Mutating a nanobody against a molybdopterin-dependent oxidoreductase

Target, a molybdopterin-dependent oxidoreductase: MEDNSEKKNRSRLPPGQHVIDRFPVLQKGRVAHIQRENYTLQLTGEVENRKEFSLDELRDLIDTKITADIHCVTSWSKFDTEWEGISFTKLLELVKPKGTAHFVEFLCADGGFTTTVPIEKIKSQNALLALKYDGVALGDKHGGPVRAVIPELYFYKSAKWVRRISFLEEDRLGYWEKGGYSNKADPWKEQRYRSDDKKG

Starting nanobody: EVQLVESGGGLVQAGGSLRLSCAASGSISDAFFVGWYRQAPGKQRVVVASIDIFGRIPYSNSVKGRFTISRDNAKNTVYLQMNSLKPEDTAVYYCWLGFYPDREYWGQGTQVTVSS

Folding the sequences together gives this model.
């Protein structure tokens, strides 16, 4: 007879994933370089209080450190990643999304790359706007100086080099999603492709 | 300024096969995505299959196992081999290229009609 406690602890690993020891540093061909002295983060859209922060102002807002498992749509998972940054709870309190704000779009400094999530996904536990990884300020290769971390979703939803966060009434497909990757991106439902979004 | 011209569409009986081709007027080797969309009557245009710059190939579930996307960079051509066709595959099929960071190109489309 199988122990119920063993069922509860059965797997931290979503379907079709394997564990890796080292966090991959480079994706092929694309590393944005941001001049940090001119960096700003804009929060805009369906909010009561539009905001624009310098990097120094963001550092002063750091309030959260999390440990999270990261799941990549290409089948690797990295356990126990440590991130430090600004909770989305704090950001939401500052900008006060309107009742019409249903989605959040991240715009990256590497041109027109975007991705969008339902606003509920940034309200969930462990989501934050990260400025540090493993106690060290984020380098360009890891998406620095500022990136989203949304561990609940496949890692391509955790946008790198974030320059603008827009609160939207209606959903938008981002860059990967236009190419056929899931817009829901739930690792536990194995939503890797747009066709998988029907899995609920 | 890339032009895309699809060919290979037509009428086919259920269970049959077609091969779509998409000739590009410029290089596709640096495209971040090469792919195919389709639009069935009265429905929205949806992605069928694509190849990203890393070589990954997301397929829609409705075509997985039956359709195969491929590319020939030397000929600047993208292909869609469609096997075991069903009436539900009836649509206009569009070739699509995505270039980083946000440039896209679309063909005019080719009709595929699958009779029962």
């Amino acid at each position: 007879m199988e122990d119920n406690s063993e069922k509860k602890n059965r797997s931290r690993l979503p379907p079709g994933q394997h564990v890796i020891d080292r966090f991959p540093v480079l994706q092929k061909g694309r590393v944005a370089h941001i001049q940090r002295e001119n960096y700003t983060l804009q929060l805009t859209g369906e909010v009561e209080n539009r905001k624009e922060f310098s990097l120094d102002e963001l550092r002063d807002l750091i309030d959260t450190k999390i440990t999270a498992d990261i799941h990549c749509v290409t089948s690797w998972s990295k356990f126990d990643t440590e991130w430090e940054g600004i909770s989305f709870t704090k950001l939401l309190e500052l900008v006060k999304p309107k009742g019409t704000a249903h989605f959040v779009e991240f715009l990256c400094a590497d041109g027109g790359f975007t991705t969008t999530v339902p606003i509920e996904k940034i309200k969930s536990q462990n989501a934050l706007l990260a400025l540090k990884y493993d106690g060290v300020a984020l380098g360009d290769k890891h998406g620095g100086p500022v990136r989203a971390v949304i561990p609940e979703l496949y890692f391509y939803k955790s946008a790198k080099w974030v320059r603008r966060i827009s609160f939207l009434e209606e959903d938008r497909l981002g860059y990967w999603e236009k190419g056929g990757y899931s817009n829901k991106a739930d690792p536990w439902k194995e939503q890797r492709y747009r066709s998988d979004d029907k899995k609920g | 300024e890339v032009q895309l011209v699809e060919s290979g569409g037509g009428l086919v009986q259920a269970g049959g096969s077609l091969r779509l081709s998409c000739a590009a007027s410029g290089s596709i080797s640096d495209a971040f995505f090469v792919g195919w969309y389709r639009q069935a009557p009265g429905k929205q245009r949806v992605v069928v299959a694509s190849i990203d710059i890393f070589g990954r190939i997301p397929y829609s579930n409705s075509v997985k196992g039956r359709f195969t996307i491929s590319r020939d960079n030397a000929k600047n051509t993208v292909y869609l081999q469609m096997n075991s066709l069903k009436p539900e595959d009836t649509a206009v099929y569009y070739c699509w290229l995505g270039f980083y960071p946000d440039r896209e190109y679309w063909g005019q489309g080719t009709q595929v009609t699958v009779s029962s």

The site comprised a helical stretch of the target carrying Tyr175, Trp176, Lys178 and Gly179, the following loop at Gly180 and Tyr181, and segments around Lys28, Asp110 and Tyr193. Binder Phe32 and Phe33 in CDR1 covered the helix's aromatic rings, CDR2 reached from target Lys28 to Tyr193, and CDR3 lay between the helix and target Arg30 and Gly111.

Residues are numbered sequentially along each chain, not by an antibody scheme, and all mutations were in the binder. Every structure and binding change here was predicted by a computational model rather than observed.

Upon the Pro58Leu mutation in CDR2, the complex was predicted to form less readily. Proline had rested against target Gly180, Tyr181 and Tyr193. The mutant could not be placed reliably, so its contacts were unknown, but a compact ring may fit this surface better than a projecting leucine. The starting design remained the parent sequence.

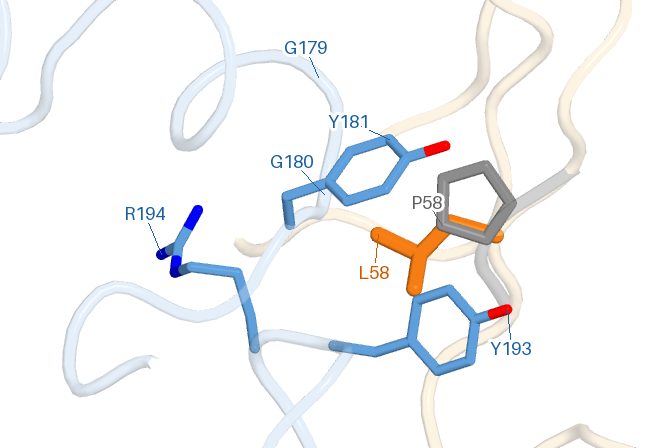
Pro58Leu overlaid on the parent pose near target Gly180, Tyr181 and Tyr193, with the old side chain gray, the new one orange and target residues blue. In every panel, a dashed line is a polar contact in that particular model; a bond that most other predictions lack is treated as absent in the text.

The interaction made by the CDR3 mutant Asp102Asn gained predicted strength over the parent sequence. Aspartate had only grazed target Gly112, whereas asparagine packed against it. A neutral amide probably sits more easily beside a target loop that carries the acidic Asp110. The mutation was carried forward.

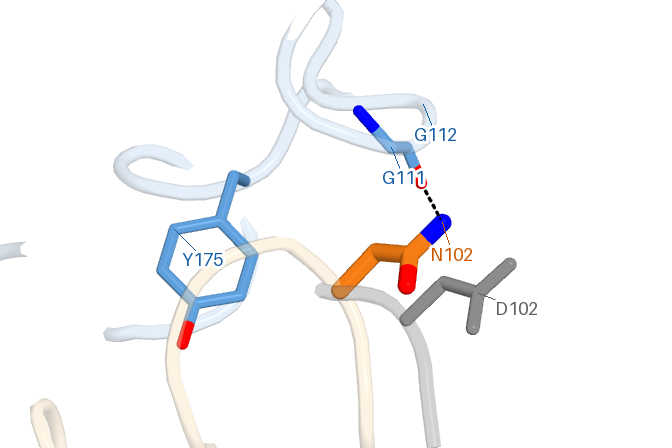
Asp102Asn with target Gly111, Gly112 and Tyr175.

In the Pro58Leu mutant of this new parent sequence, the modelled interaction was greatly weakened. Proline had contacted target Gly180 and Tyr193, and leucine again gave no trustworthy binding pose. The repeat suggested a preference for proline's shape or its restraint on the backbone, and proline stayed.

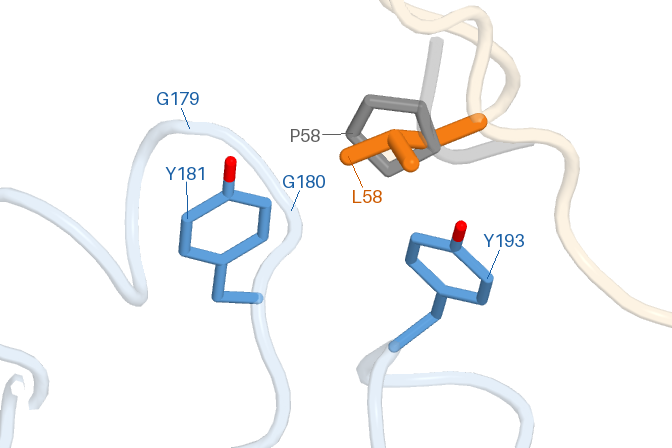
Pro58Leu with target Gly180, Tyr181 and Tyr193.

With Tyr100Arg included in CDR3, the binder was expected to outbind the parent sequence. Arginine gave up tyrosine's packing with target Arg30 and Asp110 and its hydrogen bond to Asp110, keeping the backbone hydrogen bond to target Tyr175. Binder Phe32 lost target Gly29, but binder Trp96 and Pro101 both gained target Tyr175, and Pro101 also reached target Phe113. This repacking, or a positive charge in the vicinity of Asp110, may have helped. Arg100 was adopted.

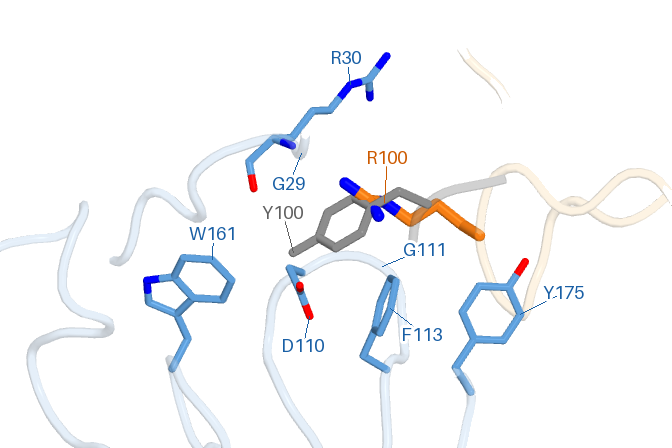
Tyr100Arg with target Arg30, Asp110, Phe113 and Tyr175.

Upon Ile53Phe/Arg100Ile/Glu104Thr, the complex was predicted to form far less readily. In the parent sequence, CDR2 Ile53 had leaned on target Lys28, while in CDR3 the Arg100 backbone had bonded to target Tyr175 and Glu104 had brushed it. No dependable pose emerged, and the loss could not be assigned to one mutation. All three were dropped.

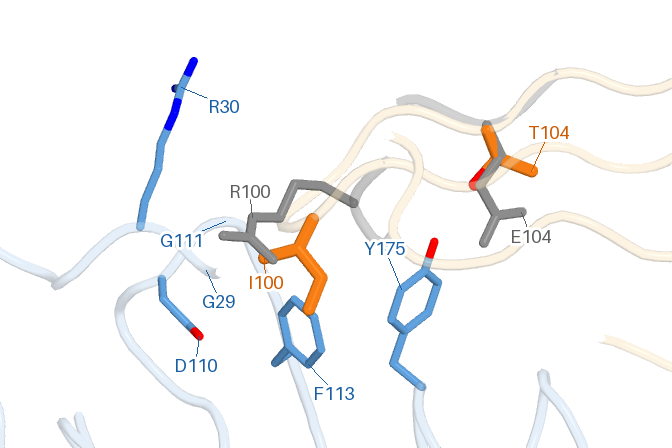
Arg100Ile/Glu104Thr overlaid on the parent pose near target Arg30, Asp110 and Tyr175.

The interaction made by the CDR2 mutant Phe54Tyr kept about the computed strength of the parent sequence. Both rings lay against target Leu26, Lys28 and Trp176, and the added hydroxyl made no hydrogen bond. Contacts elsewhere were both gained and lost, with little apparent net effect. The mutation was not retained.

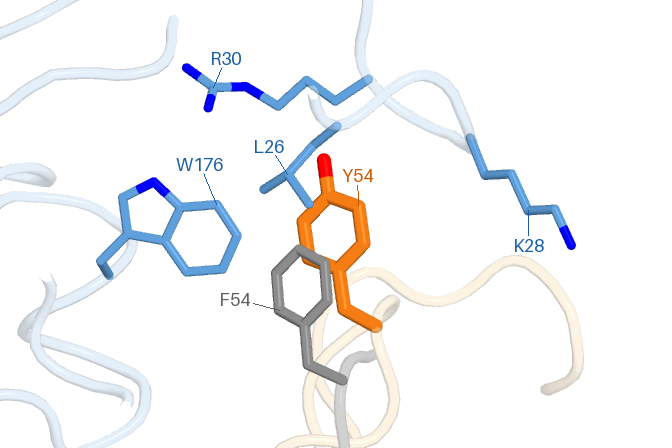
Phe54Tyr with target Leu26, Lys28 and Trp176.

In the Ser50Gln/Tyr59Gly/Asn102Ile mutant, the predicted interaction was sharply weakened. Binder Ser50 had hydrogen-bonded to the backbone of target Gly179, while Tyr59 and Asn102 had made only glancing contacts. The mutant's pose was uncertain. Glutamine may have been too long for serine's place, or glycine may have loosened CDR2, but these effects were not separated. The parent sequence stood.

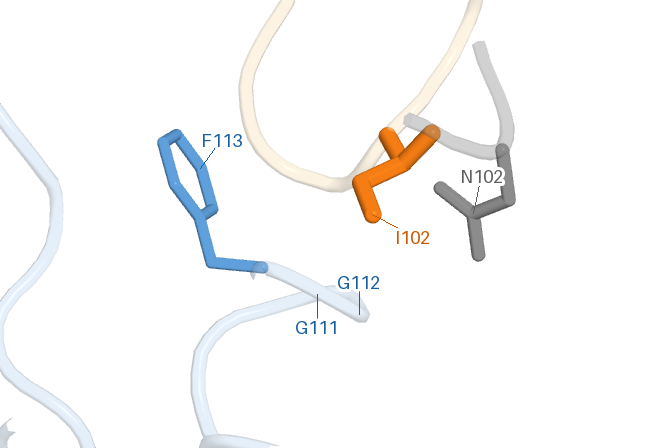
Asn102Ile overlaid on the parent pose near target Gly111, Gly112 and Phe113.

With Phe54Leu/Pro58Tyr/Asn102Ile included, the binder was expected to underperform the parent sequence. The pose shifted: binder residue 54 left target Leu26, Lys28 and Trp176 for Thr74, and residue 58 lost target Tyr181. Ile102 packed along target Asp110 to Phe113 and against Tyr175, and added a backbone hydrogen bond to Asp110. The richer CDR3 contact apparently did not offset the changes elsewhere, and the mutant was set aside.

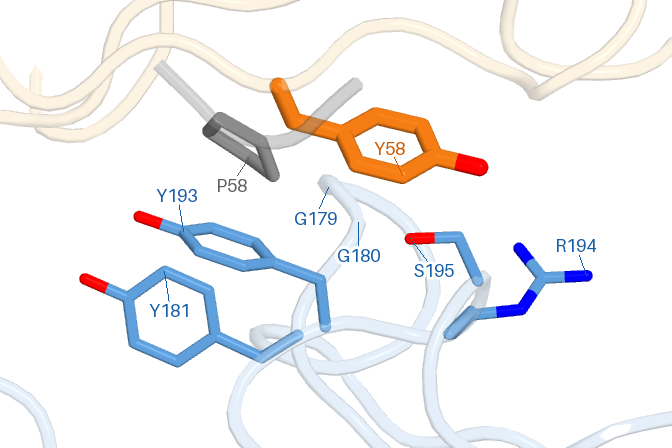
Pro58Tyr with target Gly180, Tyr181 and Tyr193.

Upon Phe32Tyr in CDR1, the modelled complex formed about as readily as before. The ring kept target Phe113, Tyr175 and Trp176, adding contact with Gly29 and a hydrogen bond to the Arg30 backbone. However, binder Arg100 came close to the like-charged target Arg30, and binder Trp96 lost target Tyr175, perhaps cancelling any gain. Phe32 stayed.

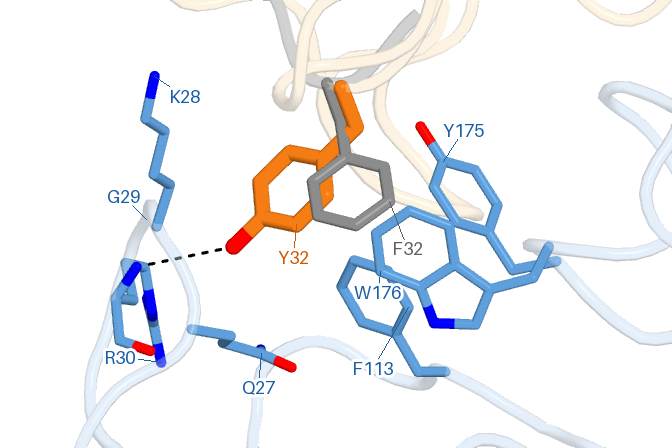
Phe32Tyr with target Gly29, Arg30, Phe113, Tyr175 and Trp176.

The interaction made by Phe32Glu/Asp52Glu/Arg56Thr lost much of its predicted strength against the parent sequence. Binder Phe32 had sat among three target aromatics, while in CDR2 Asp52 had hydrogen-bonded to target Tyr181 and Arg56 to the backbone of target Thr74. The mutant had no reliable placement. A carboxylate would plausibly be costly in that aromatic patch, although either CDR2 mutation could also have contributed. None was kept.

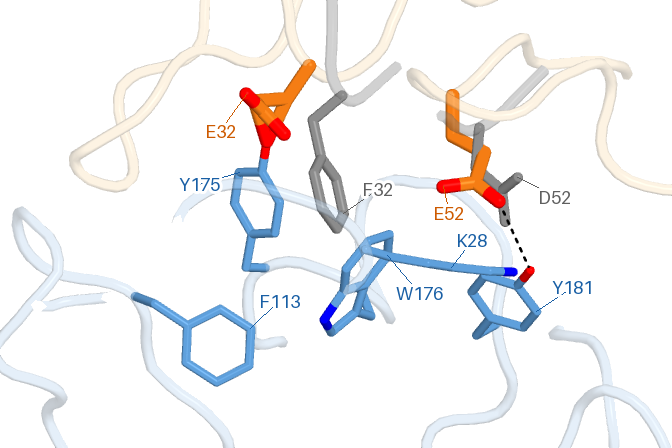
Phe32Glu/Asp52Glu with target Phe113, Tyr175, Trp176 and Tyr181.

In the Phe54Tyr/Gly98Arg/Arg100Tyr mutant, the computed interaction was strengthened. Tyr54 kept the old packing and now hydrogen-bonded to the backbone of target Lys28. In CDR3, Arg98 packed against target Tyr175 despite lying near the positive target Lys178, and binder Pro101 supplied a backbone hydrogen bond to Tyr175 in place of those from residues 98 and 100. The restored Tyr100 met target Arg30 and Phe113 and bonded to Asp110 again.

Singly, Phe54Tyr had been neutral and arginine had been preferred at 100, so the gain may have come from Arg98 or from the combination. This mutant became the parent sequence.

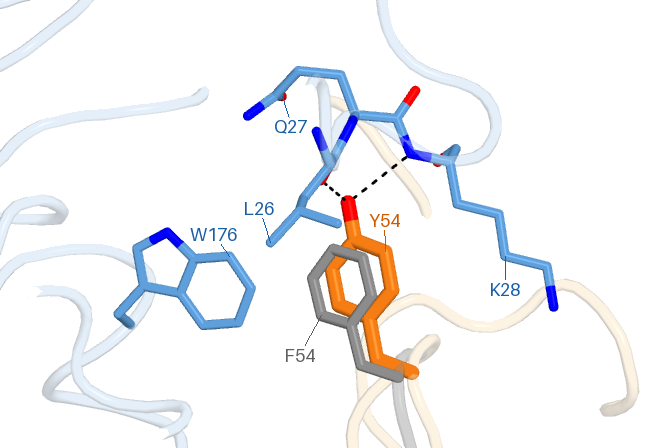
Phe54Tyr with target Leu26, Gln27, Lys28 and Trp176.

With Arg98Pro included, the binder was expected to fall far short of the parent sequence. Proline still touched target Tyr175 and removed the like-charge pairing with Lys178, but the pose moved. Binder Ile57 settled onto target Gly180, Tyr181 and Tyr193, while binder Val47, Asp52 and Tyr54 each lost packing. Proline's rigid backbone may have reshaped CDR3. Arg98 was retained.

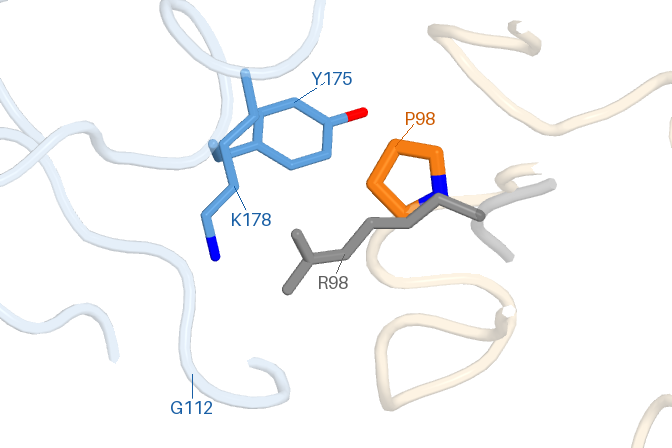
Arg98Pro with target Gly112, Tyr175 and Lys178.

Upon Phe99Tyr in CDR3, the complex was predicted to form more readily. Either ring only skimmed target Tyr175, and binder Tyr54 lost contact with target Leu26, so the contacts did not explain the gain. Tyr99 entered the parent sequence.

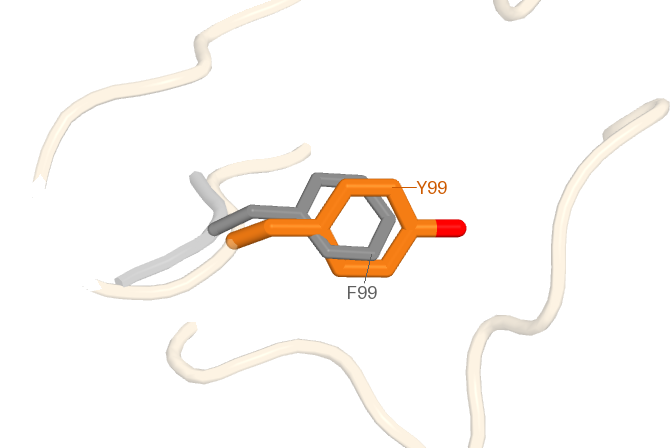
Phe99Tyr, with no target residue near enough to draw.

The interaction made by Tyr100Asp lost a great deal of modelled strength. Tyrosine had lain across target Gly29, Arg30 and Asp110, hydrogen-bonding to Asp110 and the Val31 backbone, whereas aspartate scarcely reached target Tyr175. Arginine had earlier shed similar contacts and scored a predicted gain, so lost packing seemed an incomplete explanation, and repulsion from target Asp110 may have mattered. Tyr100 stayed.

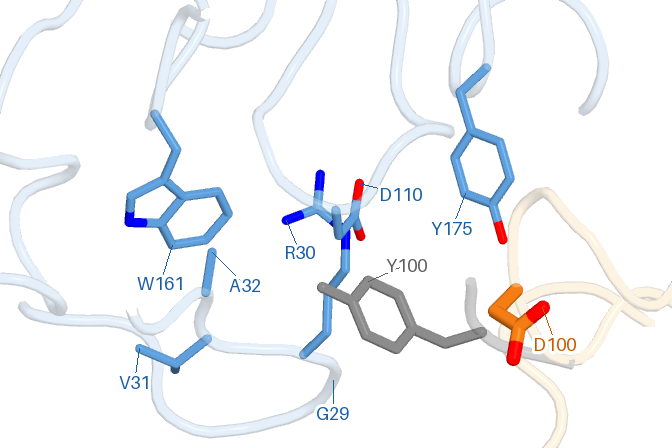
Tyr100Asp with target Gly29, Arg30, Val31, Asp110 and Tyr175.

In the CDR1 mutant Phe33Met, the predicted interaction was severely weakened. Phenylalanine had spanned target Tyr175, Trp176, Gly179 and Tyr181, and methionine lost both tyrosines. A flexible chain probably could not replace the broad ring, even with a new hydrogen bond from binder Arg98 to the backbone of target Tyr175. The mutation was discarded.

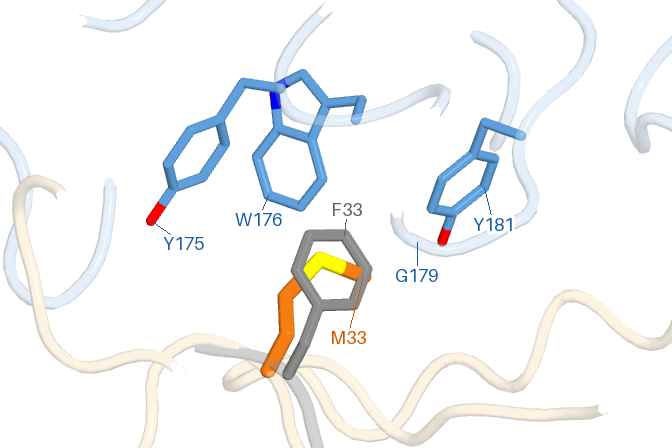
Phe33Met with target Tyr175, Trp176, Gly179 and Tyr181.

With Tyr54Trp included, the binder was expected to track the parent sequence closely. Tryptophan stayed against target Lys28 and picked up Leu26 and Gly29, but lost target Trp176 and the hydrogen bond to the Lys28 backbone. The exchange appeared roughly even, and Tyr54 was kept.

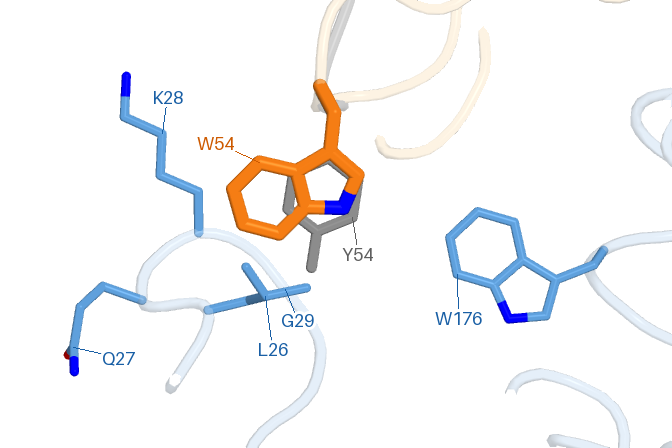
Tyr54Trp with target Leu26, Lys28, Gly29 and Trp176.

The best design overall carried Phe54Tyr/Gly98Arg/Phe99Tyr/Asp102Asn. It had a confidently modelled interface and was predicted to bind far better than the starting nanobody.

Final sequence: EVQLVESGGGLVQAGGSLRLSCAASGSISDAFFVGWYRQAPGKQRVVVASIDIYGRIPYSNSVKGRFTISRDNAKNTVYLQMNSLKPEDTAVYYCWLRYYPNREYWGQGTQVTVSS

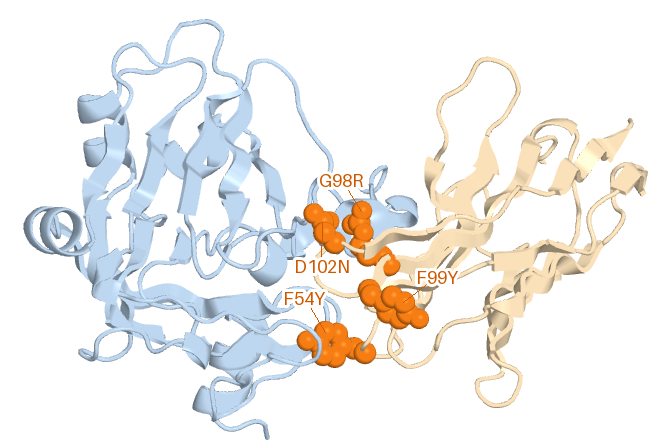
The whole final complex, with the target pale blue, the binder pale orange and side chains that differ from the start as orange spheres.

Taken together, the predictions favored aromatic cover of target Tyr175, Trp176 and Tyr181. On the binder, this meant phenylalanine at 33, either phenylalanine or tyrosine at 32, and proline alongside at 58. At 54, facing target Lys28, all three aromatic rings tried served similarly. Binder Tyr37, Ser50 and Asp52 supplied hydrogen bonds and Trp96 packed against the helix, although none was tested alone. In CDR3, the predictions favored neutral asparagine over aspartate at 102, tyrosine at 99, and tyrosine or arginine at 100, with Arg98 supported as part of a combination.

They disfavored aspartate near the target's Asp110 loop, leucine at binder position 58, proline at 98 and methionine in place of the ring at 33. Longer side chains at 50 and 52 also warranted caution, though they were tried only alongside other mutations.